# Substitutions in a minibinder against UPF0235 protein BAJATHORv1_20067

The target was the Asgard group UPF0235 protein BAJATHORv1_20067, or possibly one domain of it.

Target sequence: MTEEAAWDSESGTFLRVVVKPKSRERELIADIEQSWVVINLKSAARGGKANTELVKRVSKLFGLSTSEVLLVKGQRSREKIIQIYGLTAKEVMITLKASHKQ

Starting minibinder: SSAGLYEALRIAKRAYENGMTLGAIDRLESIVAENMAEDDPVASLLRRQLRSARKNIRDPEKTRGNAKSLIMLLKYALANQ

Co-folded model of the target and the binder:
Amino acid sequence: MTEEAAWDSESGTFLRVVVKPKSRERELIADIEQSWVVINLKSAARGGKANTELVKRVSKLFGLSTSEVLLVKGQRSREKIIQIYGLTAKEVMITLKASHKQ
Amino acid sequence: SSAGLYEALRIAKRAYENGMTLGAIDRLESIVAENMAEDDPVASLLRRQLRSARKNIRDPEKTRGNAKSLIMLLKYALANQ
């Protein structure tokens, strides 16, 4: 069984993320680990603002609408799974790596 | 070819600085078609950004984001030749 940060689904790709809330870093991608991607968010973890920011910034990175990025697990956790429609796992990982190289 | 991708990078950088235009989108689409394999996943990602930019051509915030993503993907492509 392979534990990867991104894996294909029927209609897109699941991505495992760990959120750093209240970050001063402007870069979205903090680190790419073997099994998850660390994401910097400005919002505090409480109140759902971090979830809204996550979906908005991820959709912008991939050139998608916010309706094409869904938070599927971890609504109340820093460890989350999001679904990114219309992209393969390879495309998702290339985009994250390209973004992380700055 | 490298030369084509460097031209694409210059166009994307200008679009980021000065605003995206339909002419820039058309030129970038041509460069991708001429210089990258159809099934190249980076080419697929570039085409997706260009489709988004065209759809959102009257939204400068979104098309500036598209230009930023194009720059990042083109740099990745050039680094991985």

All structures and outcomes described here were computed, and none was measured in a laboratory.

## Lysine in place of Ser52, phenylalanine in place of Met72

Binder Ser52, in helix 3, rested against target Gly63, while binder Met72, in helix 4, contacted target Leu61, Ala98 and Ser99. The variant's affinity was estimated to be far below that of the starting design. The lysine only grazed Gly63, the phenylalanine exchanged Leu61 for target Gln102, and binder Ser69 lost its hydrogen bond to the Leu61 backbone. Either larger side chain may have disturbed the fit.

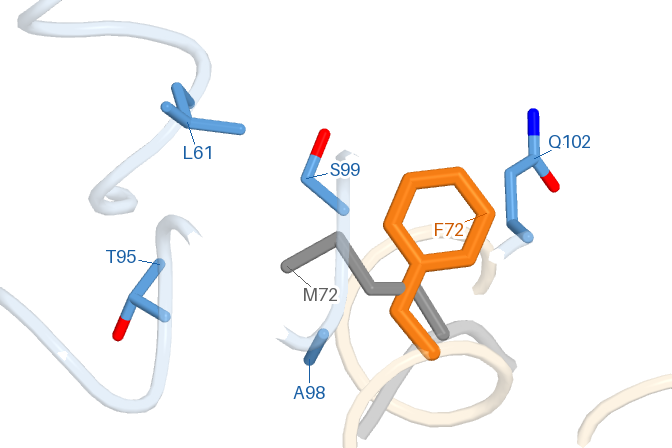
Phenylalanine (orange) in place of binder Met72 (gray), with target Leu61, Ala98, Ser99 and Gln102 (blue). Here and below, any dashes link polar atoms that lie close in one sampled model; a bond that most other predictions lack is treated as absent in the text.

## Aspartate in place of Gln49, lysine in place of Met72

Binder Gln49, in helix 3, hydrogen-bonded to the backbone of target Leu61 and Phe62, while Met72 bridged target Leu61, Ala98 and Ser99. This variant was a stronger predicted hit and became the working design.

The aspartate made no stable contact, and the lysine kept only Ala98. Binder Arg48 moved its backbone hydrogen bond from target Gly86 to Phe62, binder Tyr76 gained target Lys97, and Ser69 lost its bond. The binder may have settled differently, but neither substitution could be credited alone.

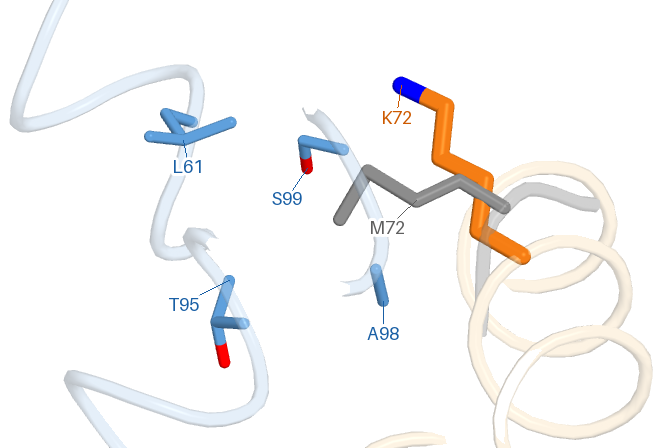
Lysine in place of binder Met72, with target Leu61, Ala98 and Ser99.

## Histidine in place of Arg48, arginine in place of Tyr76

Binder Arg48, in helix 3, bonded to the target's Phe62 backbone and lay against its Leu87; binder Tyr76, in helix 4, covered target Ile94, Lys97 and Ala98. The pair was likely a large setback, and no reliable complex emerged. Histidine may have lacked the necessary reach, or arginine may have been repelled by Lys97.

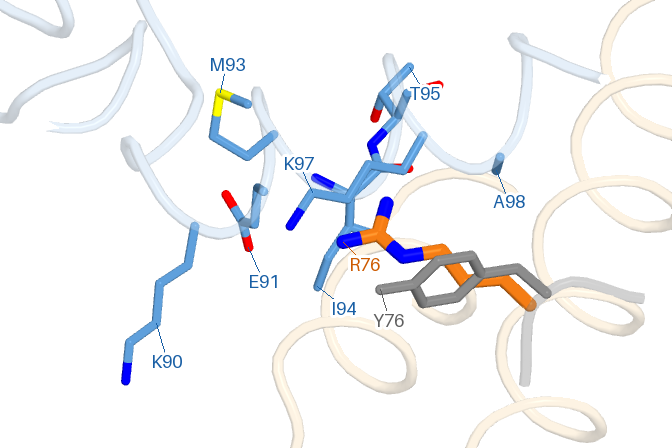
Arginine in place of binder Tyr76, overlaid on the earlier pose, with target Ile94, Lys97 and Ala98.

## Leucine in place of Val42, tyrosine in place of Lys72

Binder Val42, in helix 3, touched target Ile94, and Lys72 touched target Ala98. With these substitutions, binding would probably be weakened. The tyrosine added target Ser99, but the leucine scarcely reached Ile94, suggesting that valine's compact shape fitted better, although the two effects were not separated.

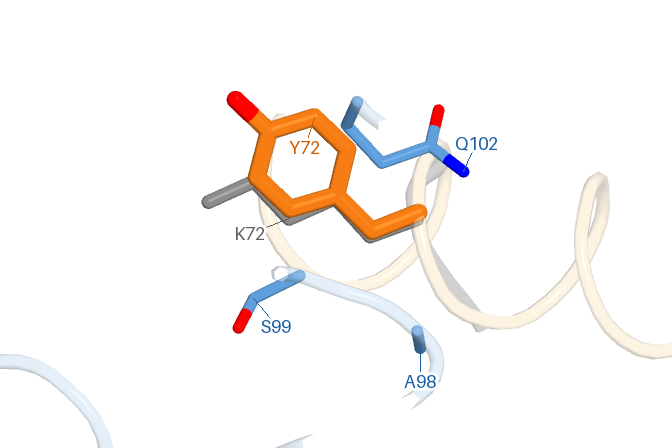
Tyrosine in place of binder Lys72, with target Ala98, Ser99 and Gln102.

## Tyrosine in place of Leu45, glutamate in place of Tyr76

Binder Leu45, in helix 3, packed against target Glu91 and Ile94, and Tyr76 shared the Ile94 contact. Estimated affinity fell far below that of the working design, and the binder could not be placed with confidence. A bulky ring at position 45 or a charge at 76 could each have spoiled the nonpolar packing around Ile94.

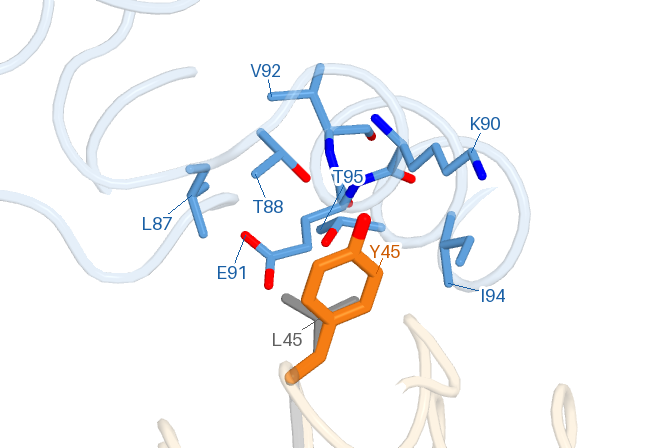
Tyrosine in place of binder Leu45, overlaid on the earlier pose, with target Leu87, Glu91 and Ile94.

## Tryptophan in place of Arg48, glycine in place of Lys75

Binder Arg48 engaged target Phe62 and Leu87, whereas Lys75, in the binder's helix 4, had no lasting target contact. The variant was a much weaker predicted hit, with no dependable binding orientation. Tryptophan may have been too rigid to substitute for arginine, and glycine may have destabilized the helix.

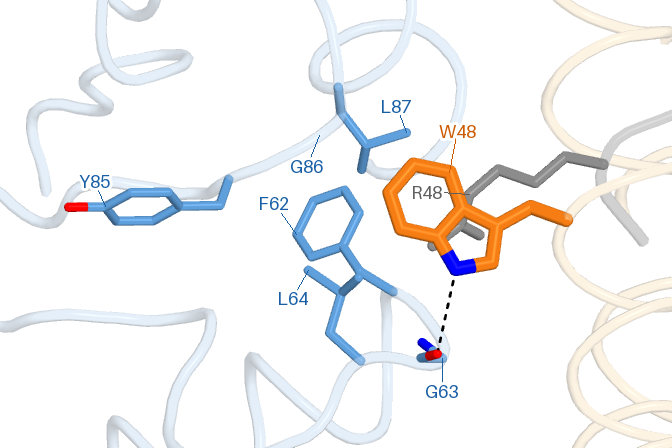
Tryptophan in place of binder Arg48, with target Phe62, Gly86 and Leu87.

## Tyrosine in place of Ser44, lysine in place of Leu45

Binder Ser44, in helix 3, hydrogen-bonded to target Glu91, which neighbouring Leu45 also touched, along with Ile94. The pair was likely a severe setback and left the binder's position uncertain. Any attraction between lysine and Glu91 apparently failed to compensate for replacing a small hydrogen-bonding residue and a hydrophobic one.

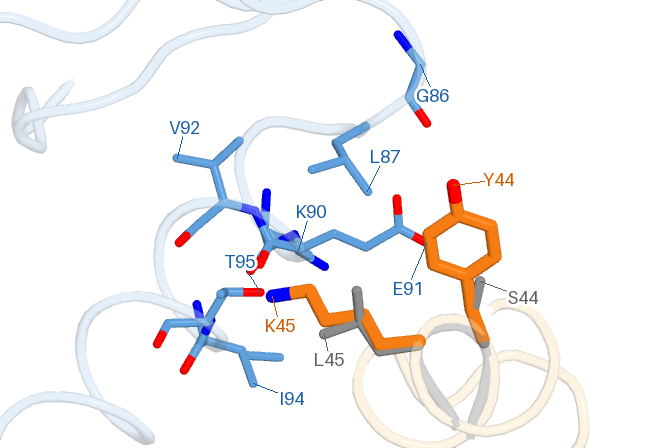
Tyrosine and lysine in place of binder Ser44 and Leu45, overlaid on the earlier pose, with target Glu91 and Ile94.

## Glutamine in place of Leu45

Here only Leu45, the binder's contact with target Glu91 and Ile94, was changed. Binding would probably be badly compromised, and no credible complex was obtained. Because glutamine is similar in size but polar, the result suggested that leucine's branched hydrocarbon surface was needed against Ile94.

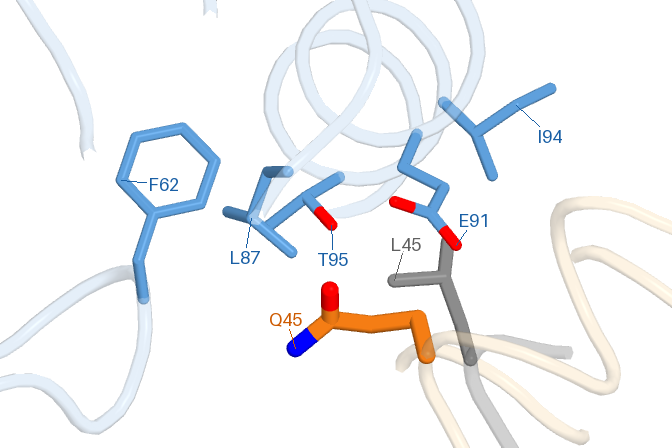
Glutamine in place of binder Leu45, with target Glu91, Ile94 and Thr95.

## Methionine in place of Lys72, isoleucine in place of Lys75

Binder Lys72 touched target Ala98, while Lys75 made no regular contact. Affinity was estimated to be much lower than the working design's, and the arrangement of the complex was unresolved. The contacts offered no explanation, particularly as methionine had occupied position 72 at the start.

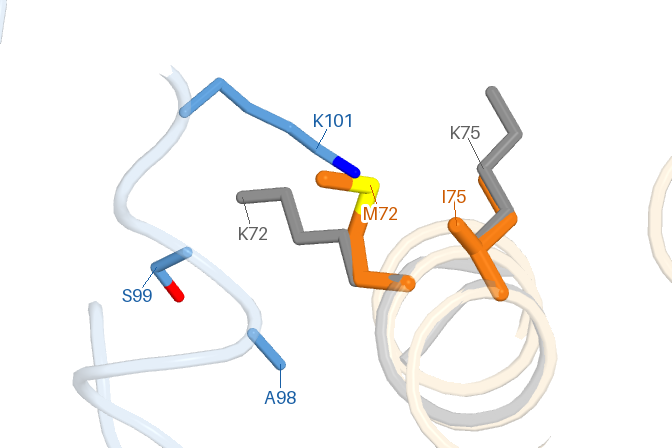
Methionine and isoleucine in place of binder Lys72 and Lys75, overlaid on the earlier pose, with target Ala98, Ser99 and Lys101.

## Phenylalanine in place of Tyr76

Binder Tyr76 lay across target Ile94, Lys97 and Ala98, and this substitution removed only its hydroxyl. The variant was a weaker predicted hit. All three contacts persisted, so they did not account for the loss; the hydroxyl may have suited the partly polar surroundings of Lys97.

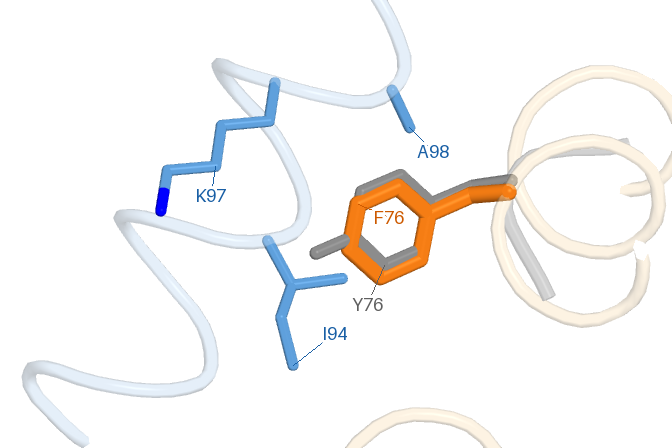
Phenylalanine in place of binder Tyr76, with target Ile94, Lys97 and Ala98.

## Isoleucine in place of Lys72

Binder Lys72 had target Ala98 as its sole partner. Isoleucine was likely a setback, although it retained Ala98 and added target Gln102. Branching close to the backbone may have suited this helical position poorly.

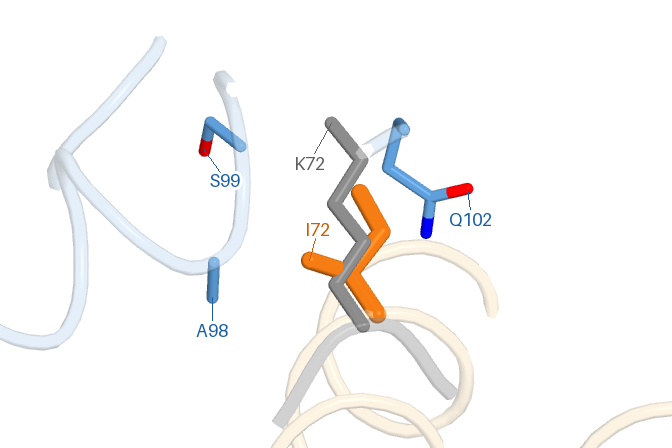
Isoleucine in place of binder Lys72, with target Ala98, Ser99 and Gln102.

## Methionine in place of Ser69

Binder Ser69, in helix 4, no longer made a consistent target contact. With methionine there, binding would probably be improved, and this variant became the working design. The longer, flexible side chain reached target Thr95, plausibly adding nonpolar packing where serine fell short.

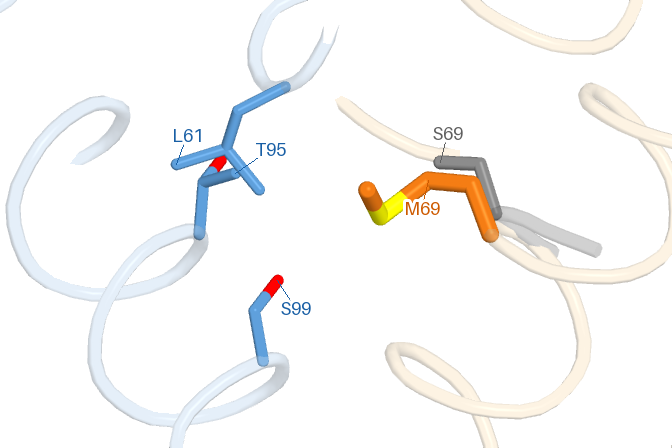
Methionine in place of binder Ser69, with target Leu61, Thr95 and Ser99.

## Glutamine in place of Met69

Binder Met69 now rested on target Thr95. The glutamine variant's affinity was estimated to be lower than the working design's. Its side chain only brushed Thr95 despite a similar length, which suggested that methionine's nonpolar character mattered as well as its reach.

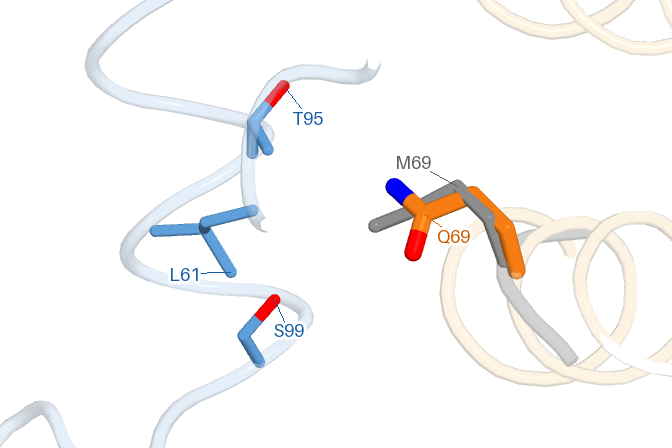
Glutamine in place of binder Met69, with target Leu61, Thr95 and Ser99.

## Glutamate in place of Tyr6, tryptophan in place of Asp49

Neither binder Tyr6, in helix 1, nor Asp49 made stable contact with the target. The variant was a stronger predicted hit, and both substitutions entered the working design.

The tryptophan spread over target Leu61, Phe62 and Gly63, where a helix gives way to a loop, while binder Arg48 lost its bond to Phe62. Glycine's lack of a side chain may have let the broad ring lie close. Glu6 formed no contact, making tryptophan the likelier contributor, though it was not tested alone.

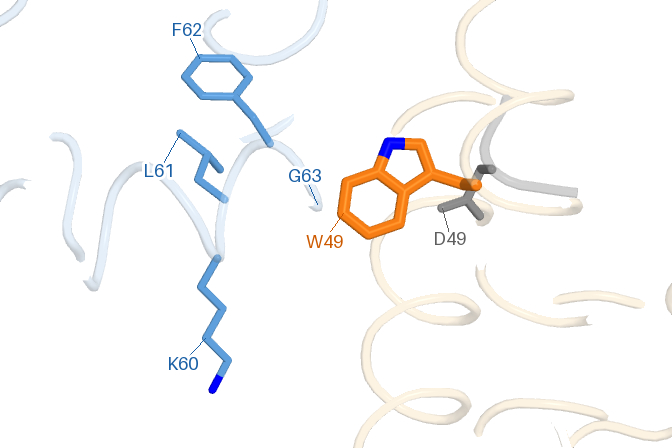
Tryptophan in place of binder Asp49, with target Leu61, Phe62 and Gly63.

## Arginine in place of Leu45

Binder Leu45 still packed against target Glu91 and Ile94. Arginine was likely a major setback. It hydrogen-bonded to target Thr95 and the Phe62 backbone and touched Leu87 and Glu91, but it left Ile94, and binder Arg48 lost Leu87. The new polar bonds apparently could not replace the hydrophobic packing.

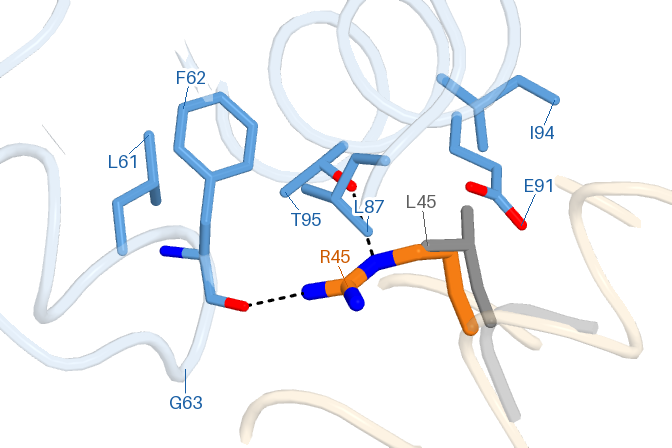
Arginine in place of binder Leu45, with target Phe62, Leu87, Glu91, Ile94 and Thr95.

## Phenylalanine in place of both Val42 and Trp49

Binder Val42 touched target Ile94, and Trp49 covered target Leu61, Phe62 and Gly63. With both replaced, binding would probably be greatly impaired. Binder Phe42 kept Ile94, but Phe49 lost Leu61. Reduced coverage at position 49, crowding at 42, or both could have been responsible.

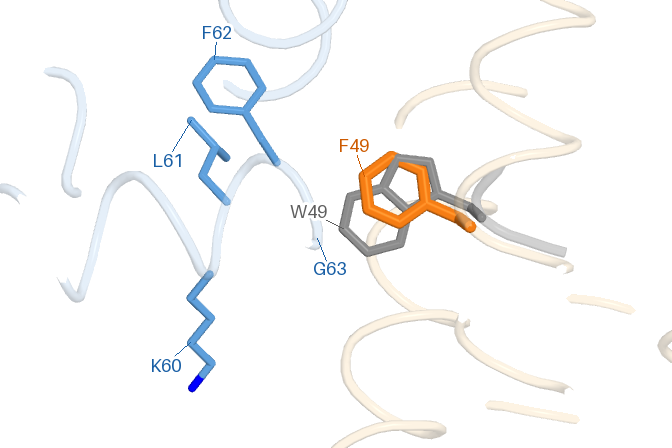
Phenylalanine in place of binder Trp49, with target Leu61, Phe62 and Gly63.

## Leucine in place of Lys72

Binder Lys72 by now contacted both Ala98 and Ser99 of the target. The leucine variant's affinity was estimated to be close to that of the working design, which kept its lysine. Leucine touched only Ala98, suggesting that neither the positive charge nor the Ser99 contact was essential.

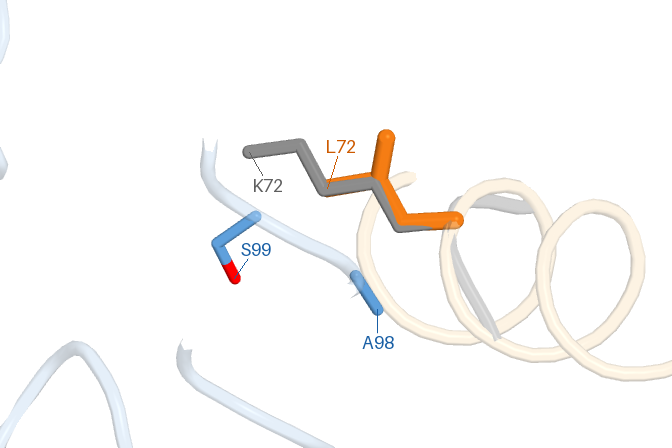
Leucine in place of binder Lys72, with target Ala98 and Ser99.

## Glutamine in place of Leu45, phenylalanine in place of Tyr76

Binder Leu45 and Tyr76 both met target Ile94, the former also touching Glu91 and the latter Lys97 and Ala98. The variant was a far weaker predicted hit. Phenylalanine preserved its contacts and binder Arg48 regained its bond to target Phe62, but glutamine held only Glu91. Given the earlier single substitutions, glutamine probably caused most of the loss.

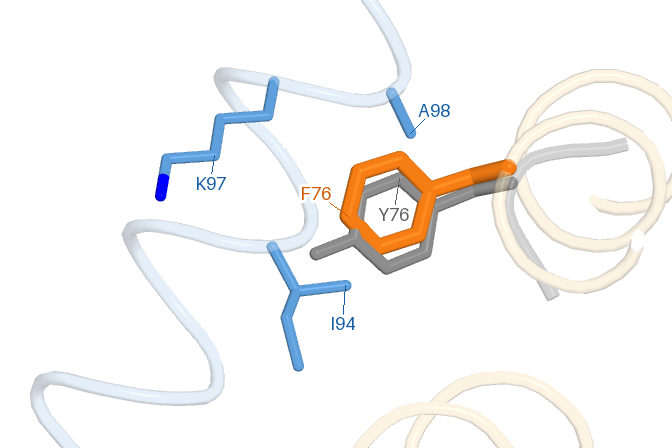
Phenylalanine in place of binder Tyr76, with target Ile94, Lys97 and Ala98.

## The resulting design and the target's preferences

The best design carried glutamate in place of Tyr6, tryptophan in place of Gln49, methionine in place of Ser69 and lysine in place of Met72. It was predicted to bind far better than the starting design, through a confidently modelled interface.

Final minibinder: SSAGLEEALRIAKRAYENGMTLGAIDRLESIVAENMAEDDPVASLLRRWLRSARKNIRDPEKTRGNAKMLIKLLKYALANQ

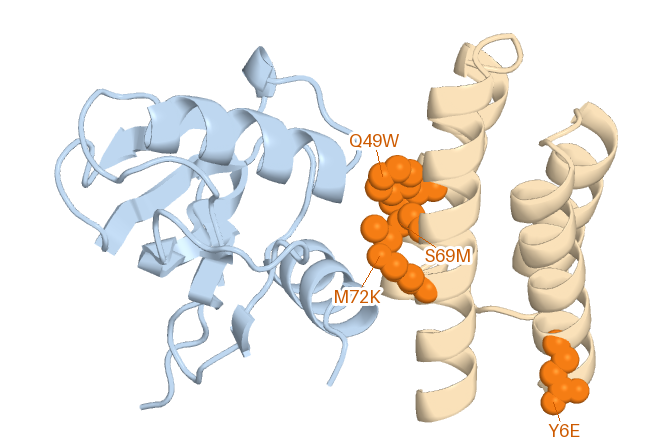
The final complex, with the target pale blue, the binder pale orange and side chains differing from the start as orange spheres.

The predictions favored largely nonpolar packing around target Ile94, supplied by binder Pro41, Val42, Leu45 and Tyr76. Leucine at 45 was the clearest requirement, and tyrosine was preferred at 76 even over phenylalanine. Binder Ser44 bonded to target Glu91, and Arg48 finally bonded to the Gly86 backbone while lying against Leu87, although neither was substituted alone.

Around this core, the models favored a broad aromatic ring at binder position 49 over target Leu61 to Gly63, a long nonpolar side chain at 69 against target Thr95, and lysine or leucine at 72 against target Ala98. They argued against polar or charged residues at 45, glutamine at 69 and isoleucine at 72. Less certainly, because the evidence came from paired substitutions, they also disfavored enlarging Val42, Ser44 or Ser52, replacing Arg48 or Lys75, and placing a charge at 76.